User: The target is a trafficking protein particle complex subunit from Anaeramoeba, possibly a single domain. Its site spans a largely nonpolar helix face, neighboring strands and loops.

Target: MVVYSLYIINKSGGVIYTYFNQKASPQTKSNANANLSIGSVFHSLFTMATTISPVQNSSGIQVLEANNFTLHCLLTVTGTKFFVITDPSHPDPQALLQQIYELYCDDILKNPFYDLEQPIYRHDKTFVLKLQEMIEK

Starting minibinder: SLSFEELFKELEKLQDELRELLENGIDPIEVSFLEVILGAIKGAYAKKAEAEGEEVEEKKVKAAEKEVKENRVKVKFGKKNN

Structure prediction before any mutation:
Amino acid sequence: MVVYSLYIINKSGGVIYTYFNQKASPQTKSNANANLSIGSVFHSLFTMATTISPVQNSSGIQVLEANNFTLHCLLTVTGTKFFVITDPSHPDPQALLQQIYELYCDDILKNPFYDLEQPIYRHDKTFVLKLQEMIEK
Amino acid sequence: SLSFEELFKELEKLQDELRELLENGIDPIEVSFLEVILGAIKGAYAKKAEAEGEEVEEKKVKAAEKEVKENRVKVKFGKKNN
Repeated sequence: MVVYSLYIINKSGGVIYTYFNQKASPQTKSNANANLSIGSVFHSLFTMATTISPVQNSSGIQVLEANNFTLHCLLTVTGTKFFVITDPSHPDPQALLQQIYELYCDDILKNPFYDLEQPIYRHDKTFVLKLQEMIEK
Repeated sequence: SLSFEELFKELEKLQDELRELLENGIDPIEVSFLEVILGAIKGAYAKKAEAEGEEVEEKKVKAAEKEVKENRVKVKFGKKNN
């Protein structure tokens, strides 16, 4: 029951936050070029998914199920996007995303000193630790 | 603009970006997940182009369909007006 990765992407395609499970992705090294590419990839994939959706007023892909993983997506009214990639056996990735969004609202959006379009810095231990506990519980 | 040829060109650029993720230190397993997602979008574009009577290169359609079938991909789309 493993979360492989989580991505929080702003409306312009900028990466606000990434999580990579160290057991599943032990070699992943975060850097500026990787973050730019991650943001660009998710922004473009999301945009393109909305143009091919059979649903009127589509918000893009909501769930993608594949052999070895599932993808769940949450789009907020402000354009922030949350993506989680999990093992198919994970009991409820959609509920996890909703809990993560509520934590984001409580700890980030309610804080007047955060710039909502900038990366969440690692030294914000309250949000990051709570988030890791939610993902890894 | 929204021609299917232009959209397939954008998908090729995304594939190049996935290769860059590997070069920038993202684990191959994580990149493989993104490749499957990209393949699903390619397959959906190919199906939509065929349904609308647009010409699409046959090899691109068959490759996308094979990848979707091999990975057993199922996609659910969301609706705005959250």

How should I read the outcomes?

Model: The structures are computed, and every effect on binding is likewise predicted rather than measured. Each trial is compared with the current lead, initially the starting minibinder. Mutations are always in the binder.

User: What does L21->W do in the first helix?

Model: Predicted binding stays about the same, so leucine remains. Tryptophan keeps the contacts with target S37 and I38 and reaches V41, but losses elsewhere along the binder helix may offset that.

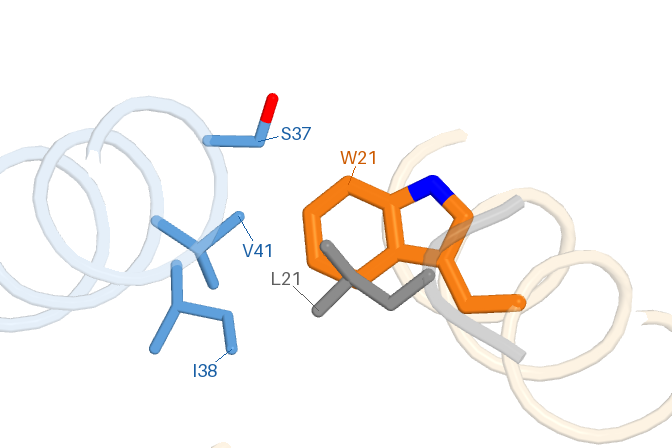
L21->W by target S37, I38 and V41, with the old binder overlaid on the new pose (old side chain gray, new orange, target blue). These views use one predicted model apiece and draw its polar contacts as dashes; the discussion ignores those that don't recur across predictions.

User: And E20->Y next door?

Model: It makes little predicted difference and is dropped. Glutamate has no steady contact, while tyrosine rests against target S37, a small polar residue that probably offers a ring little.

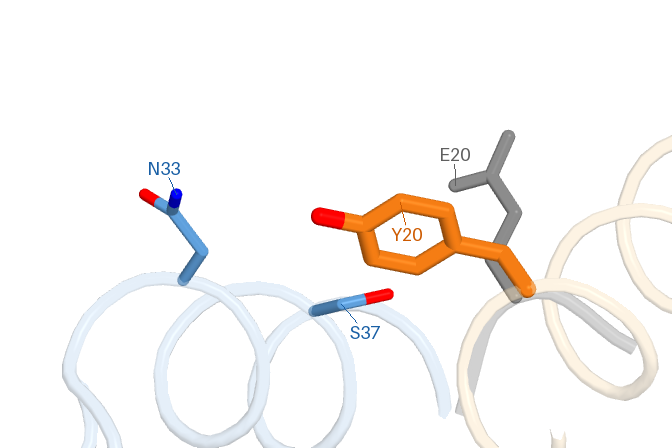
E20->Y with target N33 and S37.

User: What about D27->I, I37->T, R72->G and K80->R together?

Model: The set is predicted to weaken binding and is discarded. In the binder's second helix, I37 meets target L64, F69 and L71; the smaller, more polar threonine meets L45 and L64. Binder position 27 also loses its backbone hydrogen bond to target T28. Either loss could contribute.

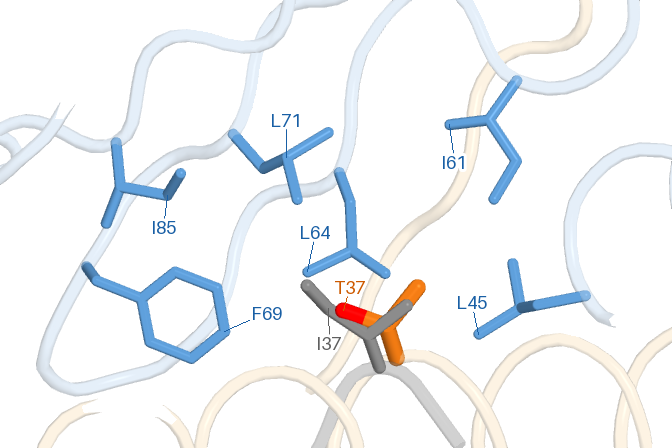
I37->T among target L45, L64, F69 and L71.

User: How do L34->P, A40->L, Y45->R and K48->H fare?

Model: They are predicted to weaken binding greatly, leaving no reliable bound structure. In the current lead, which stands, L34 touches target F42, while Y45 and K48 hydrogen-bond to target T51. Proline may distort the second helix, and arginine may suit target M48 and I52 poorly, but neither is isolated.

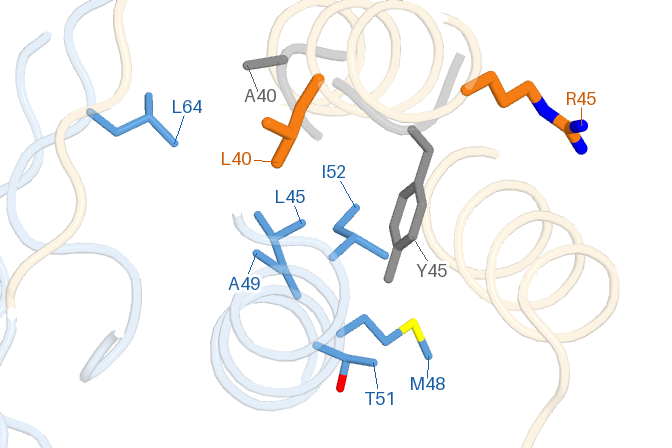
Y45->R and A40->L with target M48, T51, I52 and L64.

User: What follows from I26->L, F33->M, K74->N and N82->V?

Model: Weaker binding is predicted, so none is kept. These positions keep their partners, so their contacts explain little. Flexible methionine might fit target Y4, F69 and I85 less snugly than a ring.

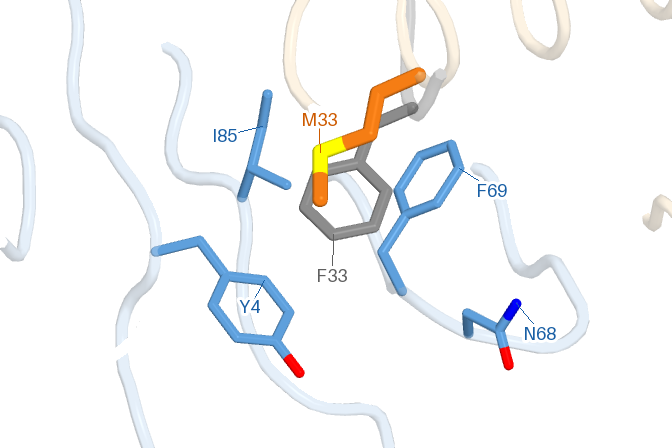
F33->M beside target Y4, F69 and I85.

User: And E17->M, F33->Y, L38->I and K80->G?

Model: Predicted binding holds level, and the current lead stays. Binder Y33 and I38 preserve their predecessors' contacts, as suits similar side chains. Binder M17 trades a hydrogen bond to target S40 for packing against S40 and V41, while binder G80 loses a backbone bond to target N57.

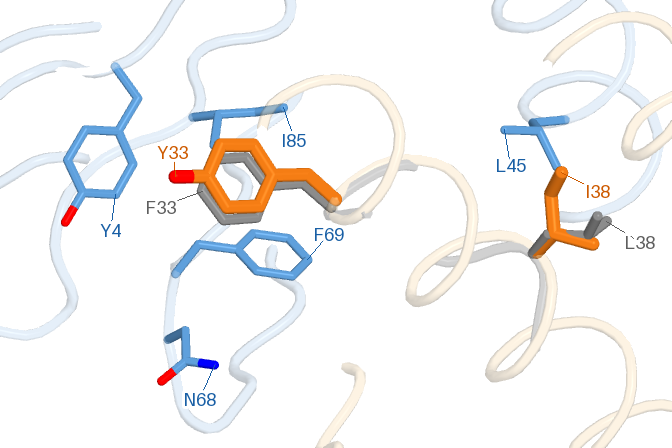
F33->Y and L38->I with target Y4, L45, F69 and I85.

User: What happens with L21->R, I37->Q, F77->M and K80->R?

Model: This combination is predicted to weaken binding sharply and is rejected; the binder cannot be placed with confidence. In the current lead, F77 extends from the binder's strand to target A49, I52, S53, P54 and I61. Removing that ring while making binder positions 21 and 37 polar plausibly undermines several nonpolar patches.

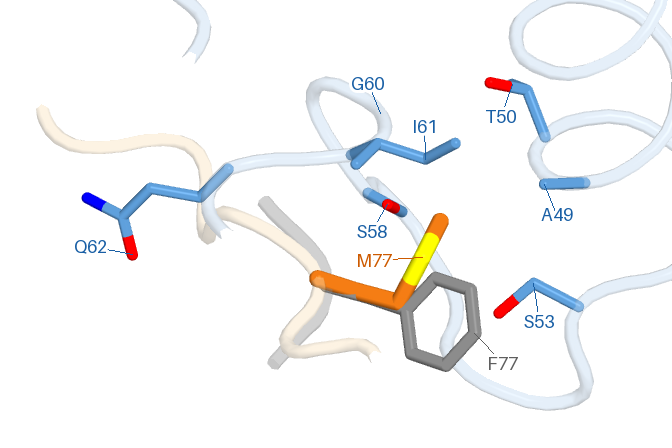
F77->M near target A49, S53 and I61.

User: What does L7->I do in the first helix?

Model: It is predicted to strengthen binding, and this variant becomes the current lead. Leucine lies against target M48, which isoleucine only grazes, so the local contact does not explain the gain. A subtle repositioning might: binder L21, I37 and K48 pick up target V41, L45 and I52, respectively, though other contacts disappear.

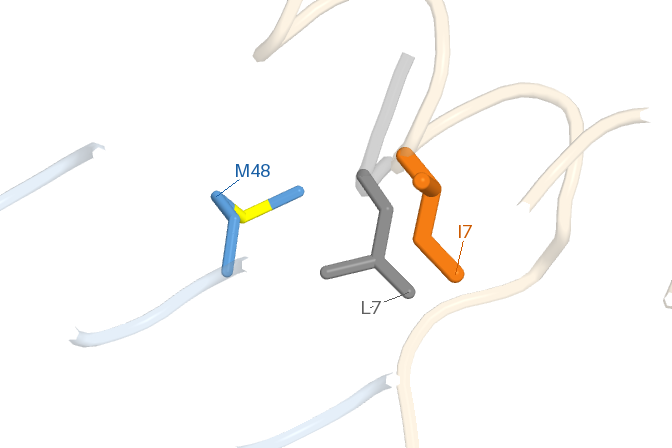
L7->I beside target M48.

User: What about D27->I alone, in the loop after that helix?

Model: Binding is predicted to weaken greatly, so aspartate stays. It touches target S25 and Q27, hydrogen-bonds to the Q27 backbone, and bonds through its own backbone to target T28. Isoleucine instead meets target A34 and I38, which apparently cannot make up for releasing the target loop.

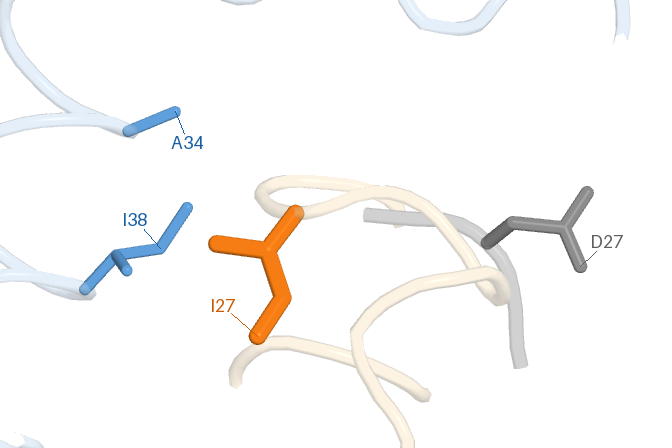
D27->I by target A34 and I38, with the old binder overlaid on the new pose.

User: And R72->G alone?

Model: The prediction is essentially unchanged, and arginine is retained. Glycine gives up most of this loop position's contact with target N67, suggesting that it contributes little.

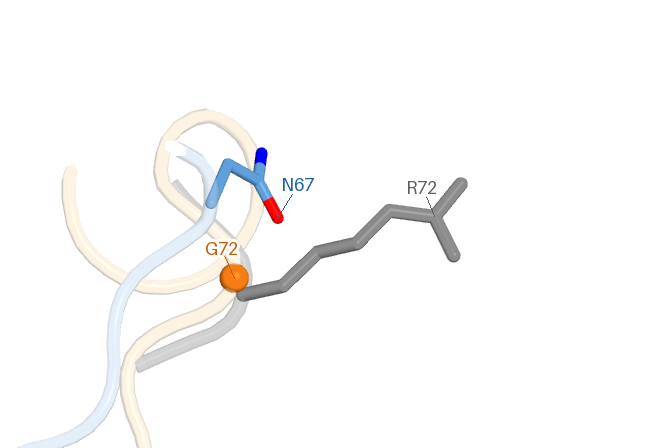
R72->G beside target N67.

User: How does L34->S fare in the second helix?

Model: It is predicted to weaken binding severely, with no dependable placement, and is dropped. Leucine sits against target F42. Small, polar serine probably cannot cover that aromatic surface, consistent with the earlier trial containing proline here.

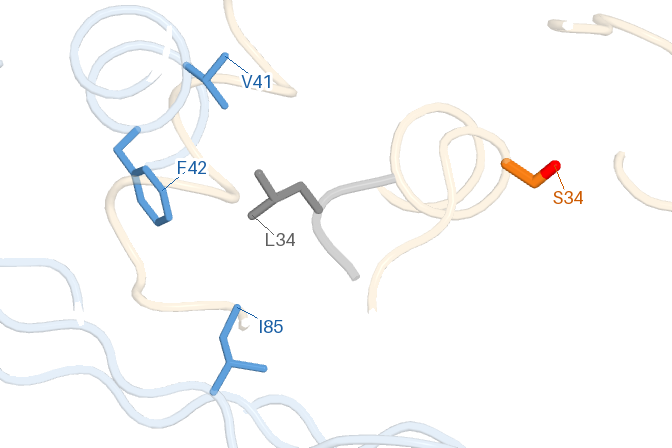
L34->S overlaid on the earlier design's pose, with target V41, F42 and I85.

User: What about D27->T, K76->V, K79->T and K80->Q?

Model: Together they are predicted to weaken binding, so the current lead stands. Binder T27 touches target T28 but loses the loop hydrogen bonds. Binder V76 keeps its backbone pairing without lysine's side-chain bond to target Q62, and binder Q80 loses the backbone bond to target N57. The cost may be shared.

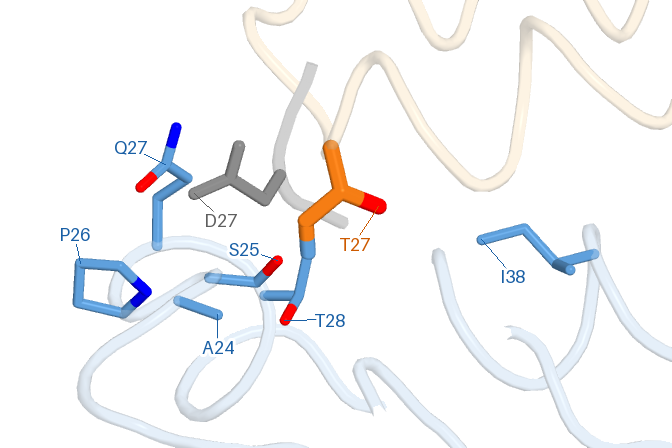
D27->T with target S25, Q27 and T28.

User: And L18->V, G25->Q, N71->A and G78->L?

Model: Predicted binding weakens, and none carries forward. Binder L78 adds packing against target S59, G60 and Q62. However, the shorter binder V18 hardly reaches target V41, and positions 25 and 71 lose backbone bonds to target K29 and N67, perhaps outweighing that addition.

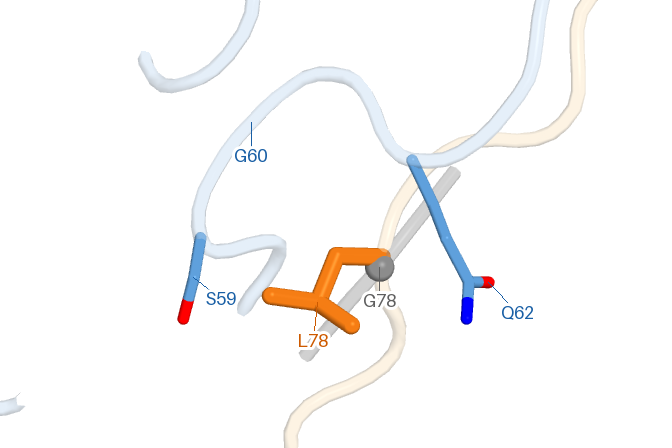
G78->L beside target S59, G60 and Q62.

User: What comes of N24->W, G25->L, I41->Y and V73->N?

Model: Much weaker binding is predicted, without a credible complex, so they are discarded. The current lead's I41 nestles against target L45, M48 and I61, where tyrosine may be too bulky. Asparagine may also replace binder V73 poorly against nonpolar target L64. No single cause is established.

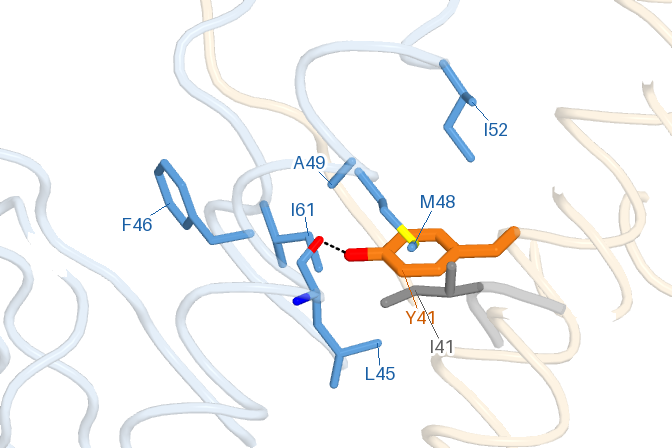
I41->Y among target L45, M48 and I61.

User: What does K74->R do in the strand?

Model: It leaves predicted binding about level, and lysine stays. Both pair with target E65 through the backbone, as asparagine does, so that bond seems indifferent to these side chains.

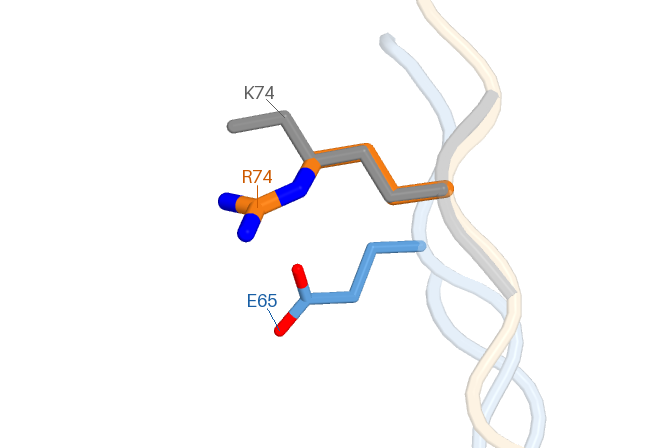
K74->R beside target E65.

User: And E17->P in the first helix?

Model: Little change is predicted, so it is not adopted. Proline exchanges the hydrogen bond to target S40 for contact with S37 and V41. Although proline often strains helices, this position appears tolerant.

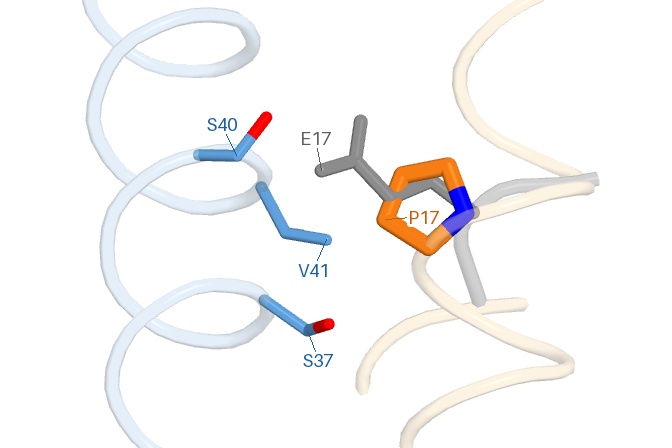
E17->P with target S37, S40 and V41.

User: How about E17->I, N24->Q, I26->L and D27->L?

Model: They are predicted to strengthen binding, and all enter the current lead. Binder I17 meets target V41, Q24 gives up its predecessor's hydrogen bonds, and L26 lies against target K29, S30 and A34. Binder L27 contacts target F20, S30, A34, N35 and I38, and takes over the backbone bond to target K29 from binder G25.

Leucine at 27 thus combines nonpolar packing with a bond to the target loop, which neither isoleucine nor threonine achieves. Their branching near the backbone might hinder that arrangement, but the accompanying mutations prevent crediting leucine alone.

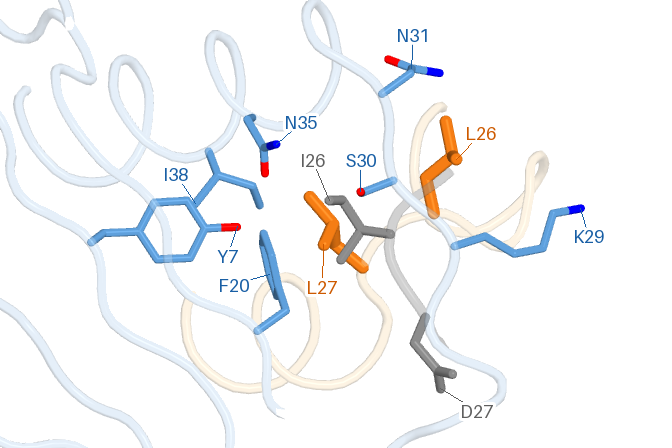
D27->L and I26->L with target F20, K29, S30, N35 and I38.

User: Which design is best overall?

Model: The one carrying L7->I, E17->I, N24->Q, I26->L and D27->L. It is predicted to bind far more strongly than the start, with a confidently modeled interface.

Its sequence: SLSFEEIFKELEKLQDILRELLEQGLLPIEVSFLEVILGAIKGAYAKKAEAEGEEVEEKKVKAAEKEVKENRVKVKFGKKNN

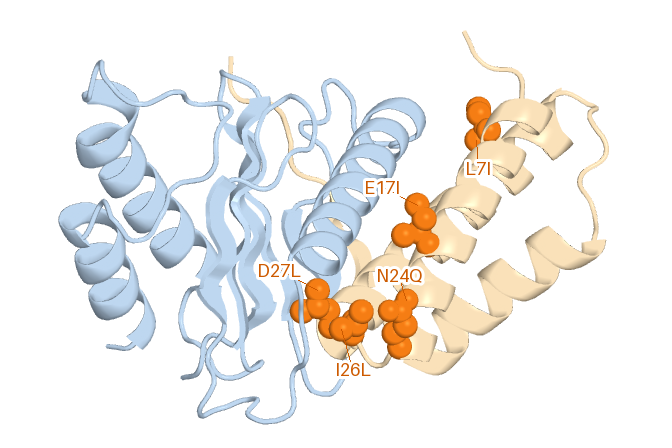
The final complex, with the target pale blue, the binder pale orange and side chains differing from the start as orange spheres.

User: What does this target want from a binder?

Model: The predictions favor nonpolar coverage of the target helix from A34 to I52, supplied by binder L14, L18, L21, L34, L38, I41 and Y45. L34 has the clearest individual support, and isoleucine is preferred to leucine at binder position 7. An aromatic residue at binder 33 and an aliphatic one at 37 cover the target strands around L64, while binder F77 meets target P54 and I61.

They also favor backbone pairing from binder 74, 76, 78 and 80 along target N57 to E65, plus leucines at binder 26 and 27, alongside I17 and Q24, to engage the target loop around K29. Binder positions 17, 20, 72 and 74 appear tolerant. The predictions disfavor serine at binder 34 and isoleucine at 27. Less certainly, since the mutations come in groups, they argue against polar residues at 37, extra bulk at 41, and removing the rings at 33 and 77.